# A Helical Minibinder at a Surface Loop of Peptidase S51

A leucine in a surface loop is the most distinctive residue of this site on a bacterial peptidase S51, offering a hydrophobic side chain among mostly polar neighbors. The binder is a helical protein of 93 residues. All structures and binding outcomes here are computed, and none is measured in the laboratory.

Target sequence: MKLILCSEGFHTQNTVQACVDLVGKLQSKITFAVINEAFAAETGDKRWVLSNLNDVAKNFPAEIDIVNLLALPLSEVEERIMKKDAIFVVGGHTDYLMSVFVKTGFNKLLPKLLKSKVYVGSSAGSMVMGKRLSSEAYKTMYKEVVGYGTTKYLEFVDFSIMPHIDSKDFPGRKDRLMEASKKHSGKVYGLRDDSAVIVENNKVEVIGSKPYEFN

Starting binder: MDPEEREYVRDFKRFAKEHATLSPELTLELLDELLEEGDLAKIRRKIRKMSKEQRESLYNFLELAQRKGYTKFQVPDIIRSLIRILEEIKAEE

Folding the sequences together gives this model.
Amino acid sequence: MKLILCSEGFHTQNTVQACVDLVGKLQSKITFAVINEAFAAETGDKRWVLSNLNDVAKNFPAEIDIVNLLALPLSEVEERIMKKDAIFVVGGHTDYLMSVFVKTGFNKLLPKLLKSKVYVGSSAGSMVMGKRLSSEAYKTMYKEVVGYGTTKYLEFVDFSIMPHIDSKDFPGRKDRLMEASKKHSGKVYGLRDDSAVIVENNKVEVIGSKPYEFN
Amino acid sequence: MDPEEREYVRDFKRFAKEHATLSPELTLELLDELLEEGDLAKIRRKIRKMSKEQRESLYNFLELAQRKGYTKFQVPDIIRSLIRILEEIKAEE
Repeated sequence: MKLILCSEGFHTQNTVQACVDLVGKLQSKITFAVINEAFAAETGDKRWVLSNLNDVAKNFPAEIDIVNLLALPLSEVEERIMKKDAIFVVGGHTDYLMSVFVKTGFNKLLPKLLKSKVYVGSSAGSMVMGKRLSSEAYKTMYKEVVGYGTTKYLEFVDFSIMPHIDSKDFPGRKDRLMEASKKHSGKVYGLRDDSAVIVENNKVEVIGSKPYEFN
Repeated sequence: MDPEEREYVRDFKRFAKEHATLSPELTLELLDELLEEGDLAKIRRKIRKMSKEQRESLYNFLELAQRKGYTKFQVPDIIRSLIRILEEIKAEE
């Protein structure tokens, strides 16, 4: 299992290089399947979505497919992703993203894909791979993250990720995450936008600026 | 591969044959394998089998290629990847 759990995708070259290292191909030959579900459930300006996708395109000039989970039967989702080297899961509303995974059965397909594909999560795409914090905790740190009946995430890793920890839009997030972590079982990473957690089988490594770590 | 890229790559390979003084055939082999599959683990294994002098010659060629302005298509990615592998192997010494 090879994961790159980012705050801001391929915003910096350290995450780009981590992807090259985990895929083991020349950067210009790496192909992607993009999962574009999470941001649809959020209000507000989506310029950040375009920026994150442009970072994929400008760093990885080979084929990029967009694989929409609600638009396609799961067998076609599988077929298109299996032809690619890596999966990029765009951020947005994390509880919504998880609800789409369950509704479509992508949560049950993902273990098979992770045997041969590198998973790159950005923001919510990283959060969904670990443990969920309580809804109460999320409501102190986010405007739009709780809903859709979601109570658990995928738990492919035994830790939790809070992206954008130094966000100027949420200046108290670090302190609120620290308080939430006191009531939470498991390690918690508060990621800076140039940080990522790299998982290679059972080895966990942090790259970029040092994250806040709790528990 | 489109015709413009194919011609550019052919020129780069000719340049490598002329300037990779200690190991031109091995250098061309590495370039062909990167252009075809891009398998970095296989490339790393081949570079480890080279002598220190051959690796230094390859490094000097790659720096020369950068100064010559080989900046199009896959070529700069190939150059950067090979330099990084050479630097990592040297750091293990």

That leucine is target Leu26. Initially, binder Leu40 and Ile78 pack against it, while binder Leu35, Gly38 and Leu40 use their backbones to hydrogen bond with target Lys29, Leu26 and Gly24, respectively. From the binder's fifth helix, Gln74, Asp77 and Arg80 hydrogen bond with the target's Gln27–Lys29 stretch, and Arg84 forms a salt bridge with target Asp21.

Replacements always refer to the binder. Each variant is compared with the parent, the best design up to that point.

## The binder loop and fifth helix

The first variant changes glutamate 37 to lysine, glycine 38 to serine, alanine 41 to leucine and aspartate 77 to threonine, and is computed to be strongly unfavorable. No reliable pose emerges. In the parent, Asp77 hydrogen bonds to the backbone of target Gln27 and Ser28, a role threonine may fill poorly, although any of the replacements could be responsible.

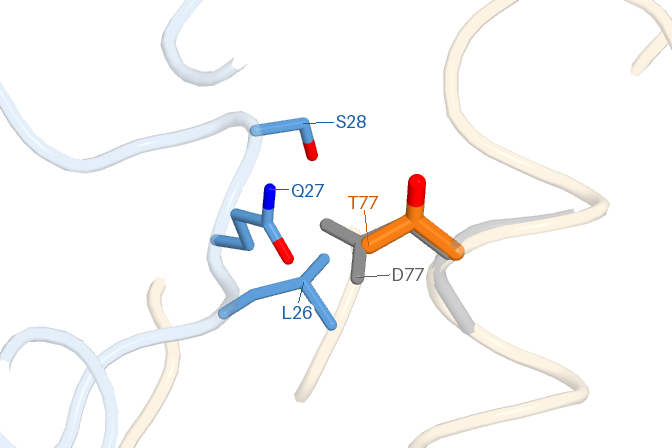
Aspartate 77 to threonine, overlaid on the parent's pose near target Leu26, Gln27 and Ser28, with the old side chain gray, the new one orange and target residues blue. In every panel, a dashed line is a polar contact in that particular model; the description keeps to bonds found in a majority of the models.

Combining leucine 34 to isoleucine, glutamate 37 to leucine, aspartate 39 to serine and glutamine 74 to phenylalanine is also computed to be highly unfavorable. The binder's placement becomes uncertain. Phenylalanine cannot reproduce Gln74's hydrogen bond to target Lys29, and the loop sheds acidic groups near the target's lysines, but neither effect is isolated.

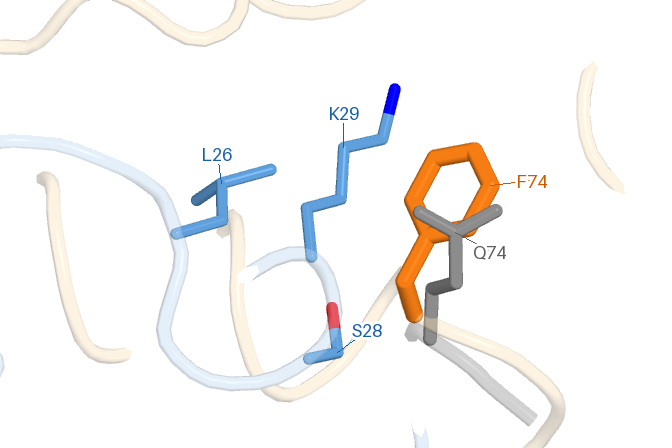
Glutamine 74 to phenylalanine, with target Leu26, Ser28 and Lys29.

The next variant carries glutamate 5 to leucine, glutamine 54 to aspartate, lysine 72 to asparagine and serine 81 to threonine. It is computed to be strongly favorable and becomes the parent. Of these positions only 81, in the fifth helix, reaches the target: serine grazes Leu26, whereas threonine, with its extra methyl group, packs against it.

The interface also shifts. Binder Leu34 now packs on Leu26, Phe73 on Gln27, and the Glu36 backbone bonds to Lys29. Meanwhile, Leu40 leaves Leu26, Gln74 releases Lys29, and Asp77 loses its bond to the Gln27 backbone. Threonine is a plausible contributor, but the distant replacements may matter too.

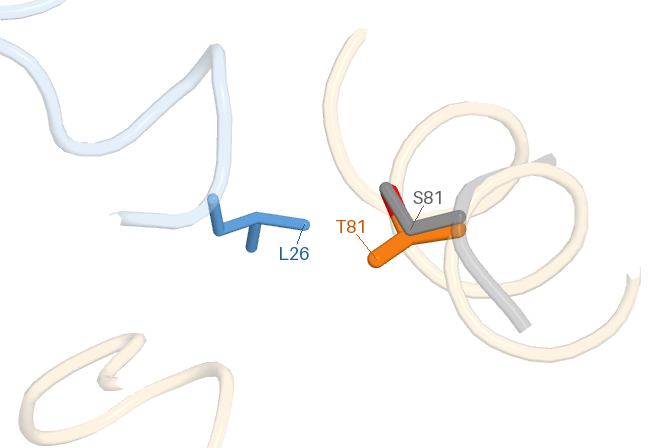
Serine 81 to threonine, beside target Leu26.

## Around target Leu26 and Lys29

Leucine 35 to glutamine, paired with glutamate 37 to tyrosine, is computed to be markedly unfavorable. The complex has no dependable pose. Leu35, in the second helix, bonds to target Lys29 through its backbone, which glutamine could also do, so any harm from that replacement is probably indirect. Tyrosine removes a negative charge near Lys25 and Lys29.

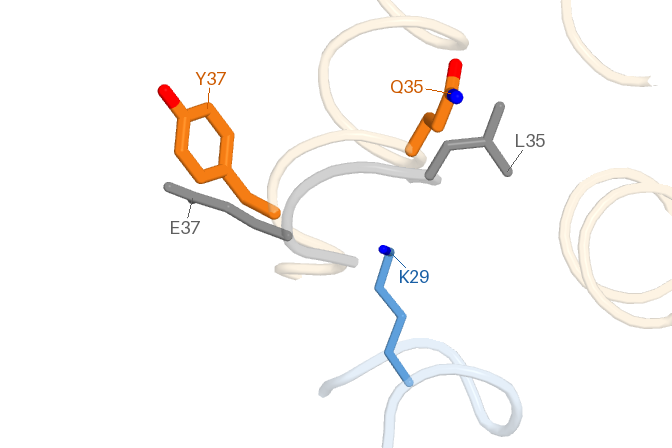
Leucine 35 to glutamine and glutamate 37 to tyrosine, with target Lys29.

With leucine 34 to arginine and isoleucine 78 to tyrosine, the computed outcome is again strongly unfavorable. Both original residues pack on target Leu26 in the parent. A charged group and a bulky ring may suit that aliphatic cluster poorly, though the variant's pose is too uncertain to show this.

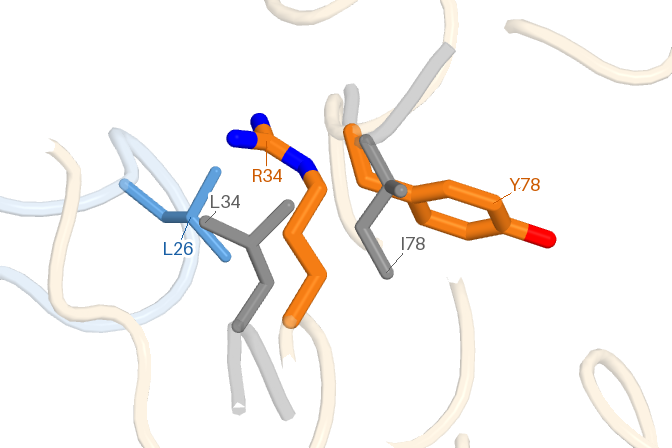
Leucine 34 to arginine and isoleucine 78 to tyrosine, around target Leu26.

A variant joining leucine 40 to serine with threonine 81 to tryptophan is computed to be very unfavorable. It yields no trustworthy arrangement. Serine offers little to replace the packing of Leu40, in the third helix, against target Gly24 and Lys25, and tryptophan may overfill the space beside Leu26.

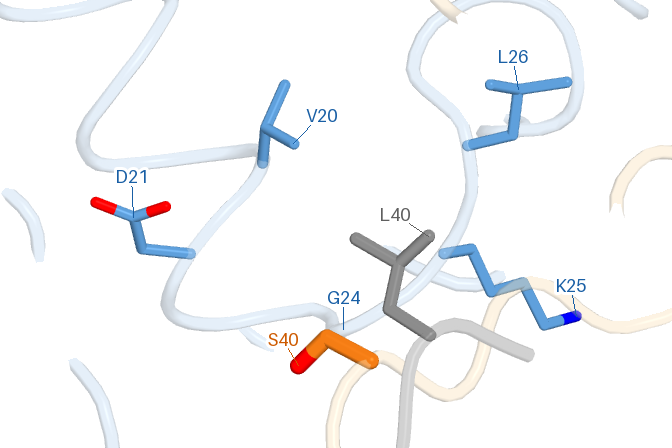
Leucine 40 to serine, overlaid on the parent's pose near target Gly24, Lys25 and Leu26.

## The faces of the binder's helices

Changing phenylalanine 73 to tryptophan and aspartate 77 to tyrosine is computed to be strongly unfavorable. The binder is not reliably placed. In the parent, Phe73 lies against target Gln27, Ser28, Asn59 and Pro61, while Asp77 bonds to both the backbone and side chain of Ser28. Larger rings could crowd this surface, and tyrosine lacks the compact carboxylate.

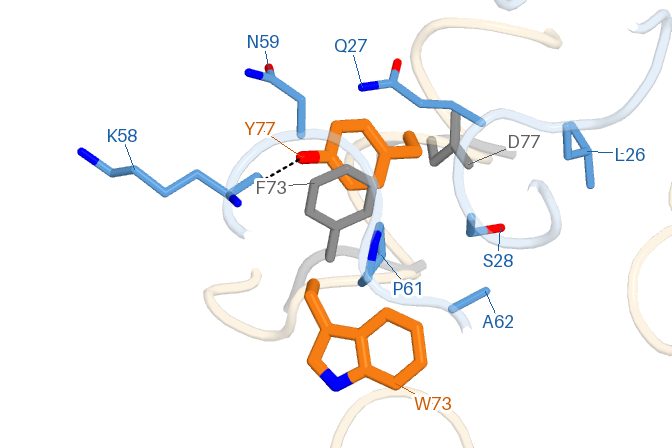
Phenylalanine 73 to tryptophan and aspartate 77 to tyrosine, with target Leu26 to Ser28, Asn59 and Pro61.

For leucine 35 to histidine with glutamate 37 to aspartate, the result is computed to be highly unfavorable. Yet His35 keeps the backbone bond to target Lys29, and Asp37 still brushes Lys29, giving up only a marginal contact with Lys25. Binder Asp77 even regains its bond to the Gln27 backbone and its packing on Ser28. These contacts do not explain the loss.

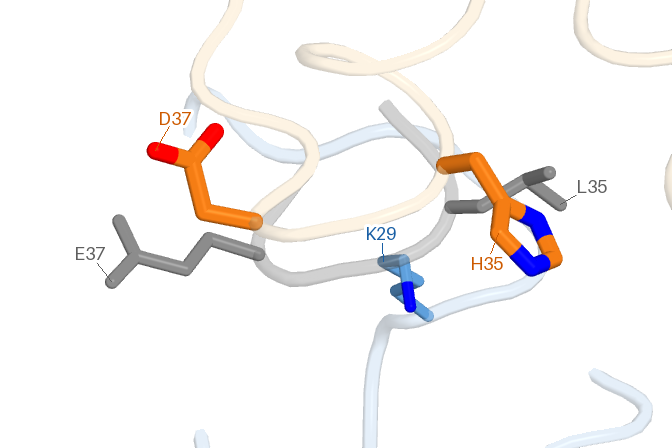
Leucine 35 to histidine and glutamate 37 to aspartate, with target Lys29.

Leucine 40 to valine together with aspartate 77 to threonine is computed to be sharply unfavorable. No credible pose results. Valine has less reach toward target Gly24 and Lys25, and threonine removes the carboxylate facing Ser28, so both the third and fifth helices may lose support.

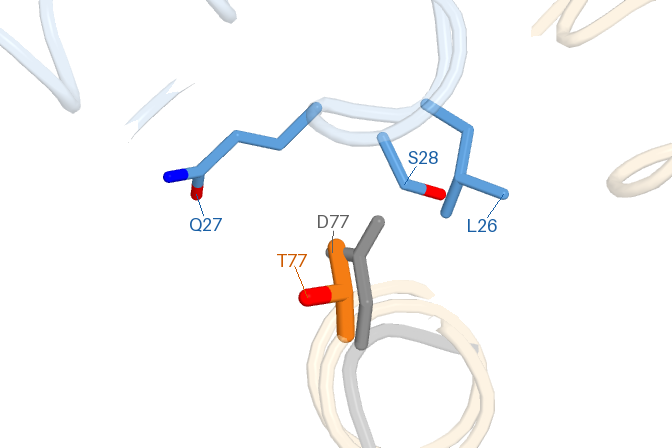
Aspartate 77 to threonine, overlaid on the parent's pose near target Leu26, Gln27 and Ser28.

The pairing of leucine 34 to phenylalanine and glycine 38 to methionine is computed to be strongly unfavorable. Its docking is unresolved. The parent meets target Leu26 through Leu34's side chain and Gly38's backbone. Glycine permits turns that other residues resist, so methionine may distort the loop, while phenylalanine may crowd the packing.

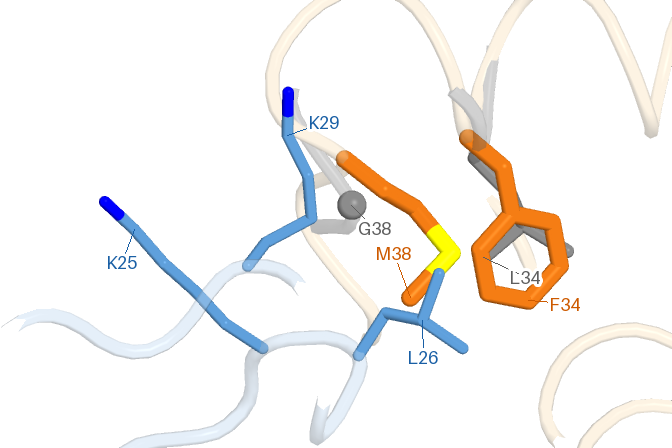
Leucine 34 to phenylalanine and glycine 38 to methionine, overlaid on the parent's pose near target Lys25, Leu26 and Lys29.

## Along the target's Gly24–Lys29 stretch

Lysine 46 to leucine with glutamine 74 to glutamate is computed to be favorable, and this variant becomes the parent. Position 46 makes no lasting target contact, and position 74 only skims Ser28 before and after. Elsewhere, binder Leu40 returns to Leu26 as Ile78 leaves it, and Asp77 recovers its Gln27 backbone bond and Ser28 packing. Both replacements make the binder more negative, which may suit the nearby target lysines, though no new salt bridge appears.

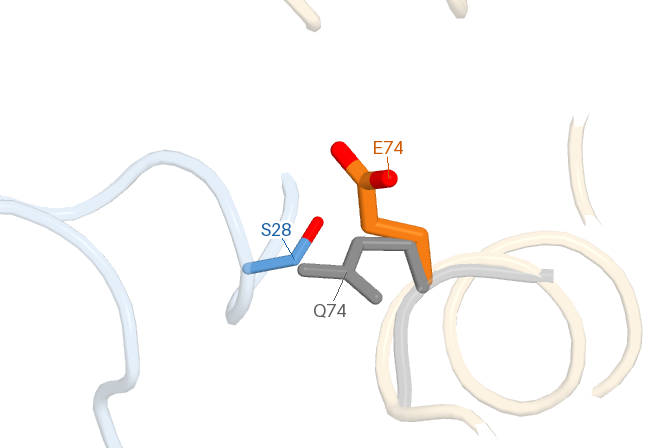
Glutamine 74 to glutamate, beside target Ser28.

Glycine 38 to glutamine and aspartate 39 to asparagine are together computed to be very unfavorable. The pose is again uncertain. Asp39 only grazes target Gly24 in the parent, but Gly38 bonds to the Leu26 backbone. As with serine and methionine, a side chain here may disturb the turn, although the lost charge could also contribute.

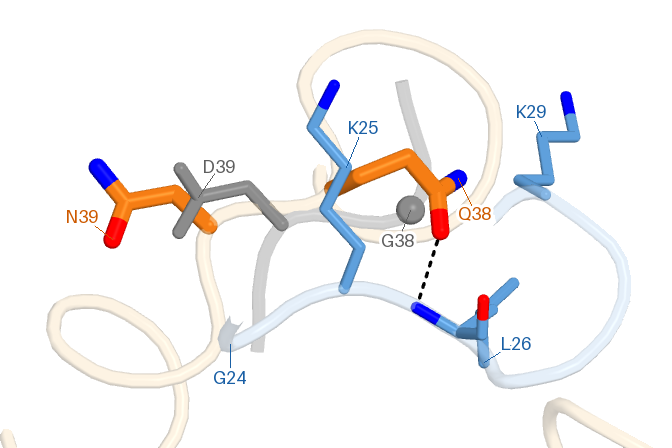
Glycine 38 to glutamine and aspartate 39 to asparagine, with target Gly24, Lys25, Leu26 and Lys29.

A broader variant combines glutamate 37 to glutamine, phenylalanine 73 to tyrosine, arginine 80 to glutamine and arginine 84 to leucine, and is computed to be strongly unfavorable. It has no well-defined pose. Leucine cannot keep Arg84's salt bridge to target Asp21, glutamine may fall short of Arg80's partner Gln27, and tyrosine adds a hydroxyl to a packed ring. Their separate costs are unknown.

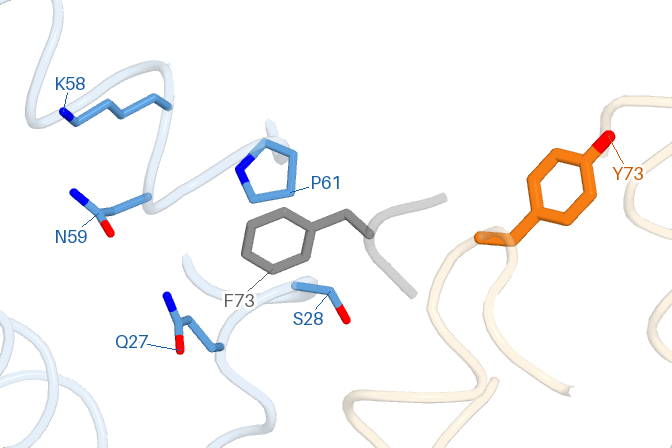
Phenylalanine 73 to tyrosine, overlaid on the parent's pose near target Gln27, Ser28, Asn59 and Pro61.

## The fifth helix and its surroundings

Introducing glutamate 37 to glycine, aspartate 77 to asparagine, arginine 80 to lysine and threonine 81 to valine is computed to be markedly unfavorable. Asn77 loses aspartate's hydrogen bonds and merely brushes target Leu26, Gln27 and Ser28, while Lys80 no longer holds Gln27. Gly37 stays marginal, and Val81 still packs on Leu26. Binder Ile43 gains packing on Leu26 and Glu74 a salt bridge with Lys29, but these apparently cannot offset the lost hydrogen bonds.

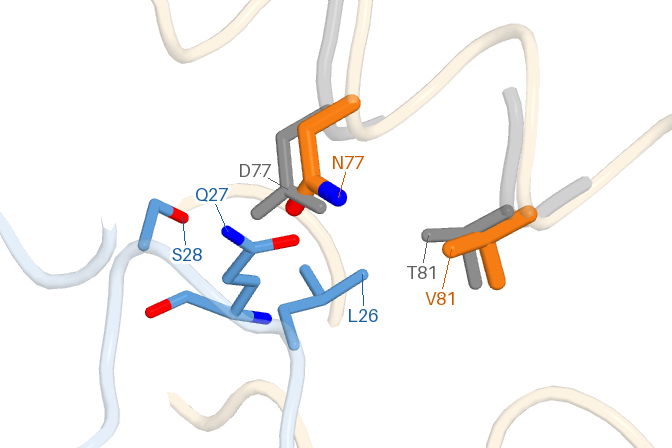
Aspartate 77 to asparagine and threonine 81 to valine, with target Leu26, Gln27 and Ser28.

Tyrosine 8 to phenylalanine with proline 76 to arginine is computed to be favorable, and both are carried forward. Neither position, in the first and fifth helices respectively, steadily contacts the target before or after. Binder Glu74, however, now packs on Ser28 and forms a salt bridge with Lys29. Removing proline may let the fifth helix settle differently, but the pair is not separated.

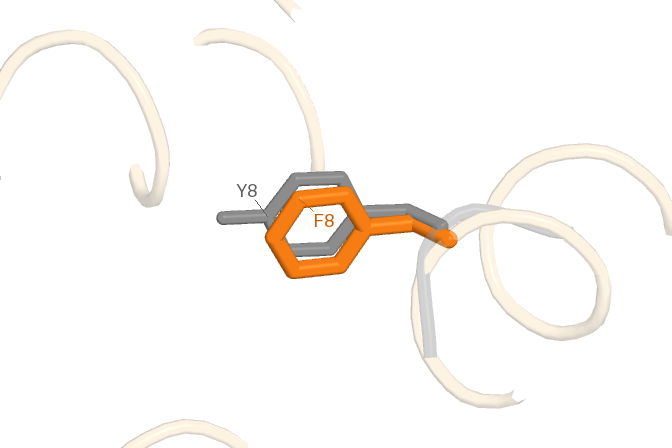
Tyrosine 8 to phenylalanine, with no target residue close enough to be drawn.

## The assembled interface

This last variant is the best overall, with a confidently modeled interface and predicted binding far better than at the start. It carries Leu5, Phe8, Leu46, Asp54, Asn72, Glu74, Arg76 and Thr81.

Final binder: MDPELREFVRDFKRFAKEHATLSPELTLELLDELLEEGDLAKIRRLIRKMSKEDRESLYNFLELAQRKGYTNFEVRDIIRTLIRILEEIKAEE

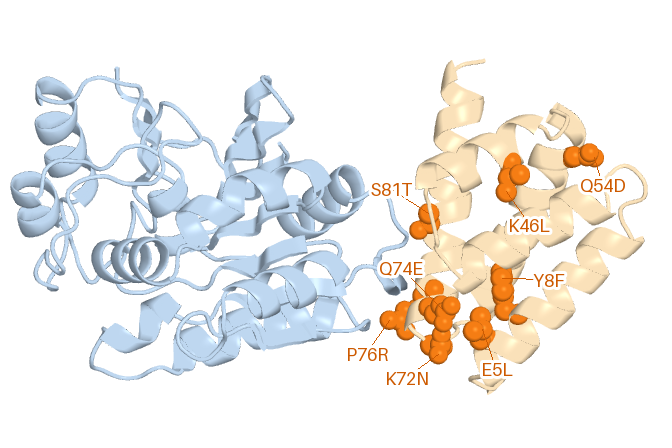
The final complex, with the target pale blue, the binder pale orange and side chains that differ from the start as orange spheres.

Because every variant combines replacements, individual preferences remain inferences. Around target Leu26, the predictions favor modest side chains with nonpolar surface: binder Leu40 and Thr81, with Leu34 and Ile78 retained nearby. They also favor keeping Leu35, Glu37 and Gly38, where the binder's backbone meets target Lys29 and Leu26.

Along the fifth helix, they favor Phe73 against target Asn59 and Pro61, an acidic Glu74 facing Lys29, and the short carboxylate of Asp77 at Gln27 and Ser28. Long, basic Arg80 and Arg84 reach Gln27 and Asp21.

The predictions argue against adding bulk or charge to the packing around Leu26, shortening Leu40, placing a side chain at position 38, or replacing Asp77, even with asparagine. Every favorable variant preserves Gly38, Leu40 and Asp77 and includes changes away from the contact surface.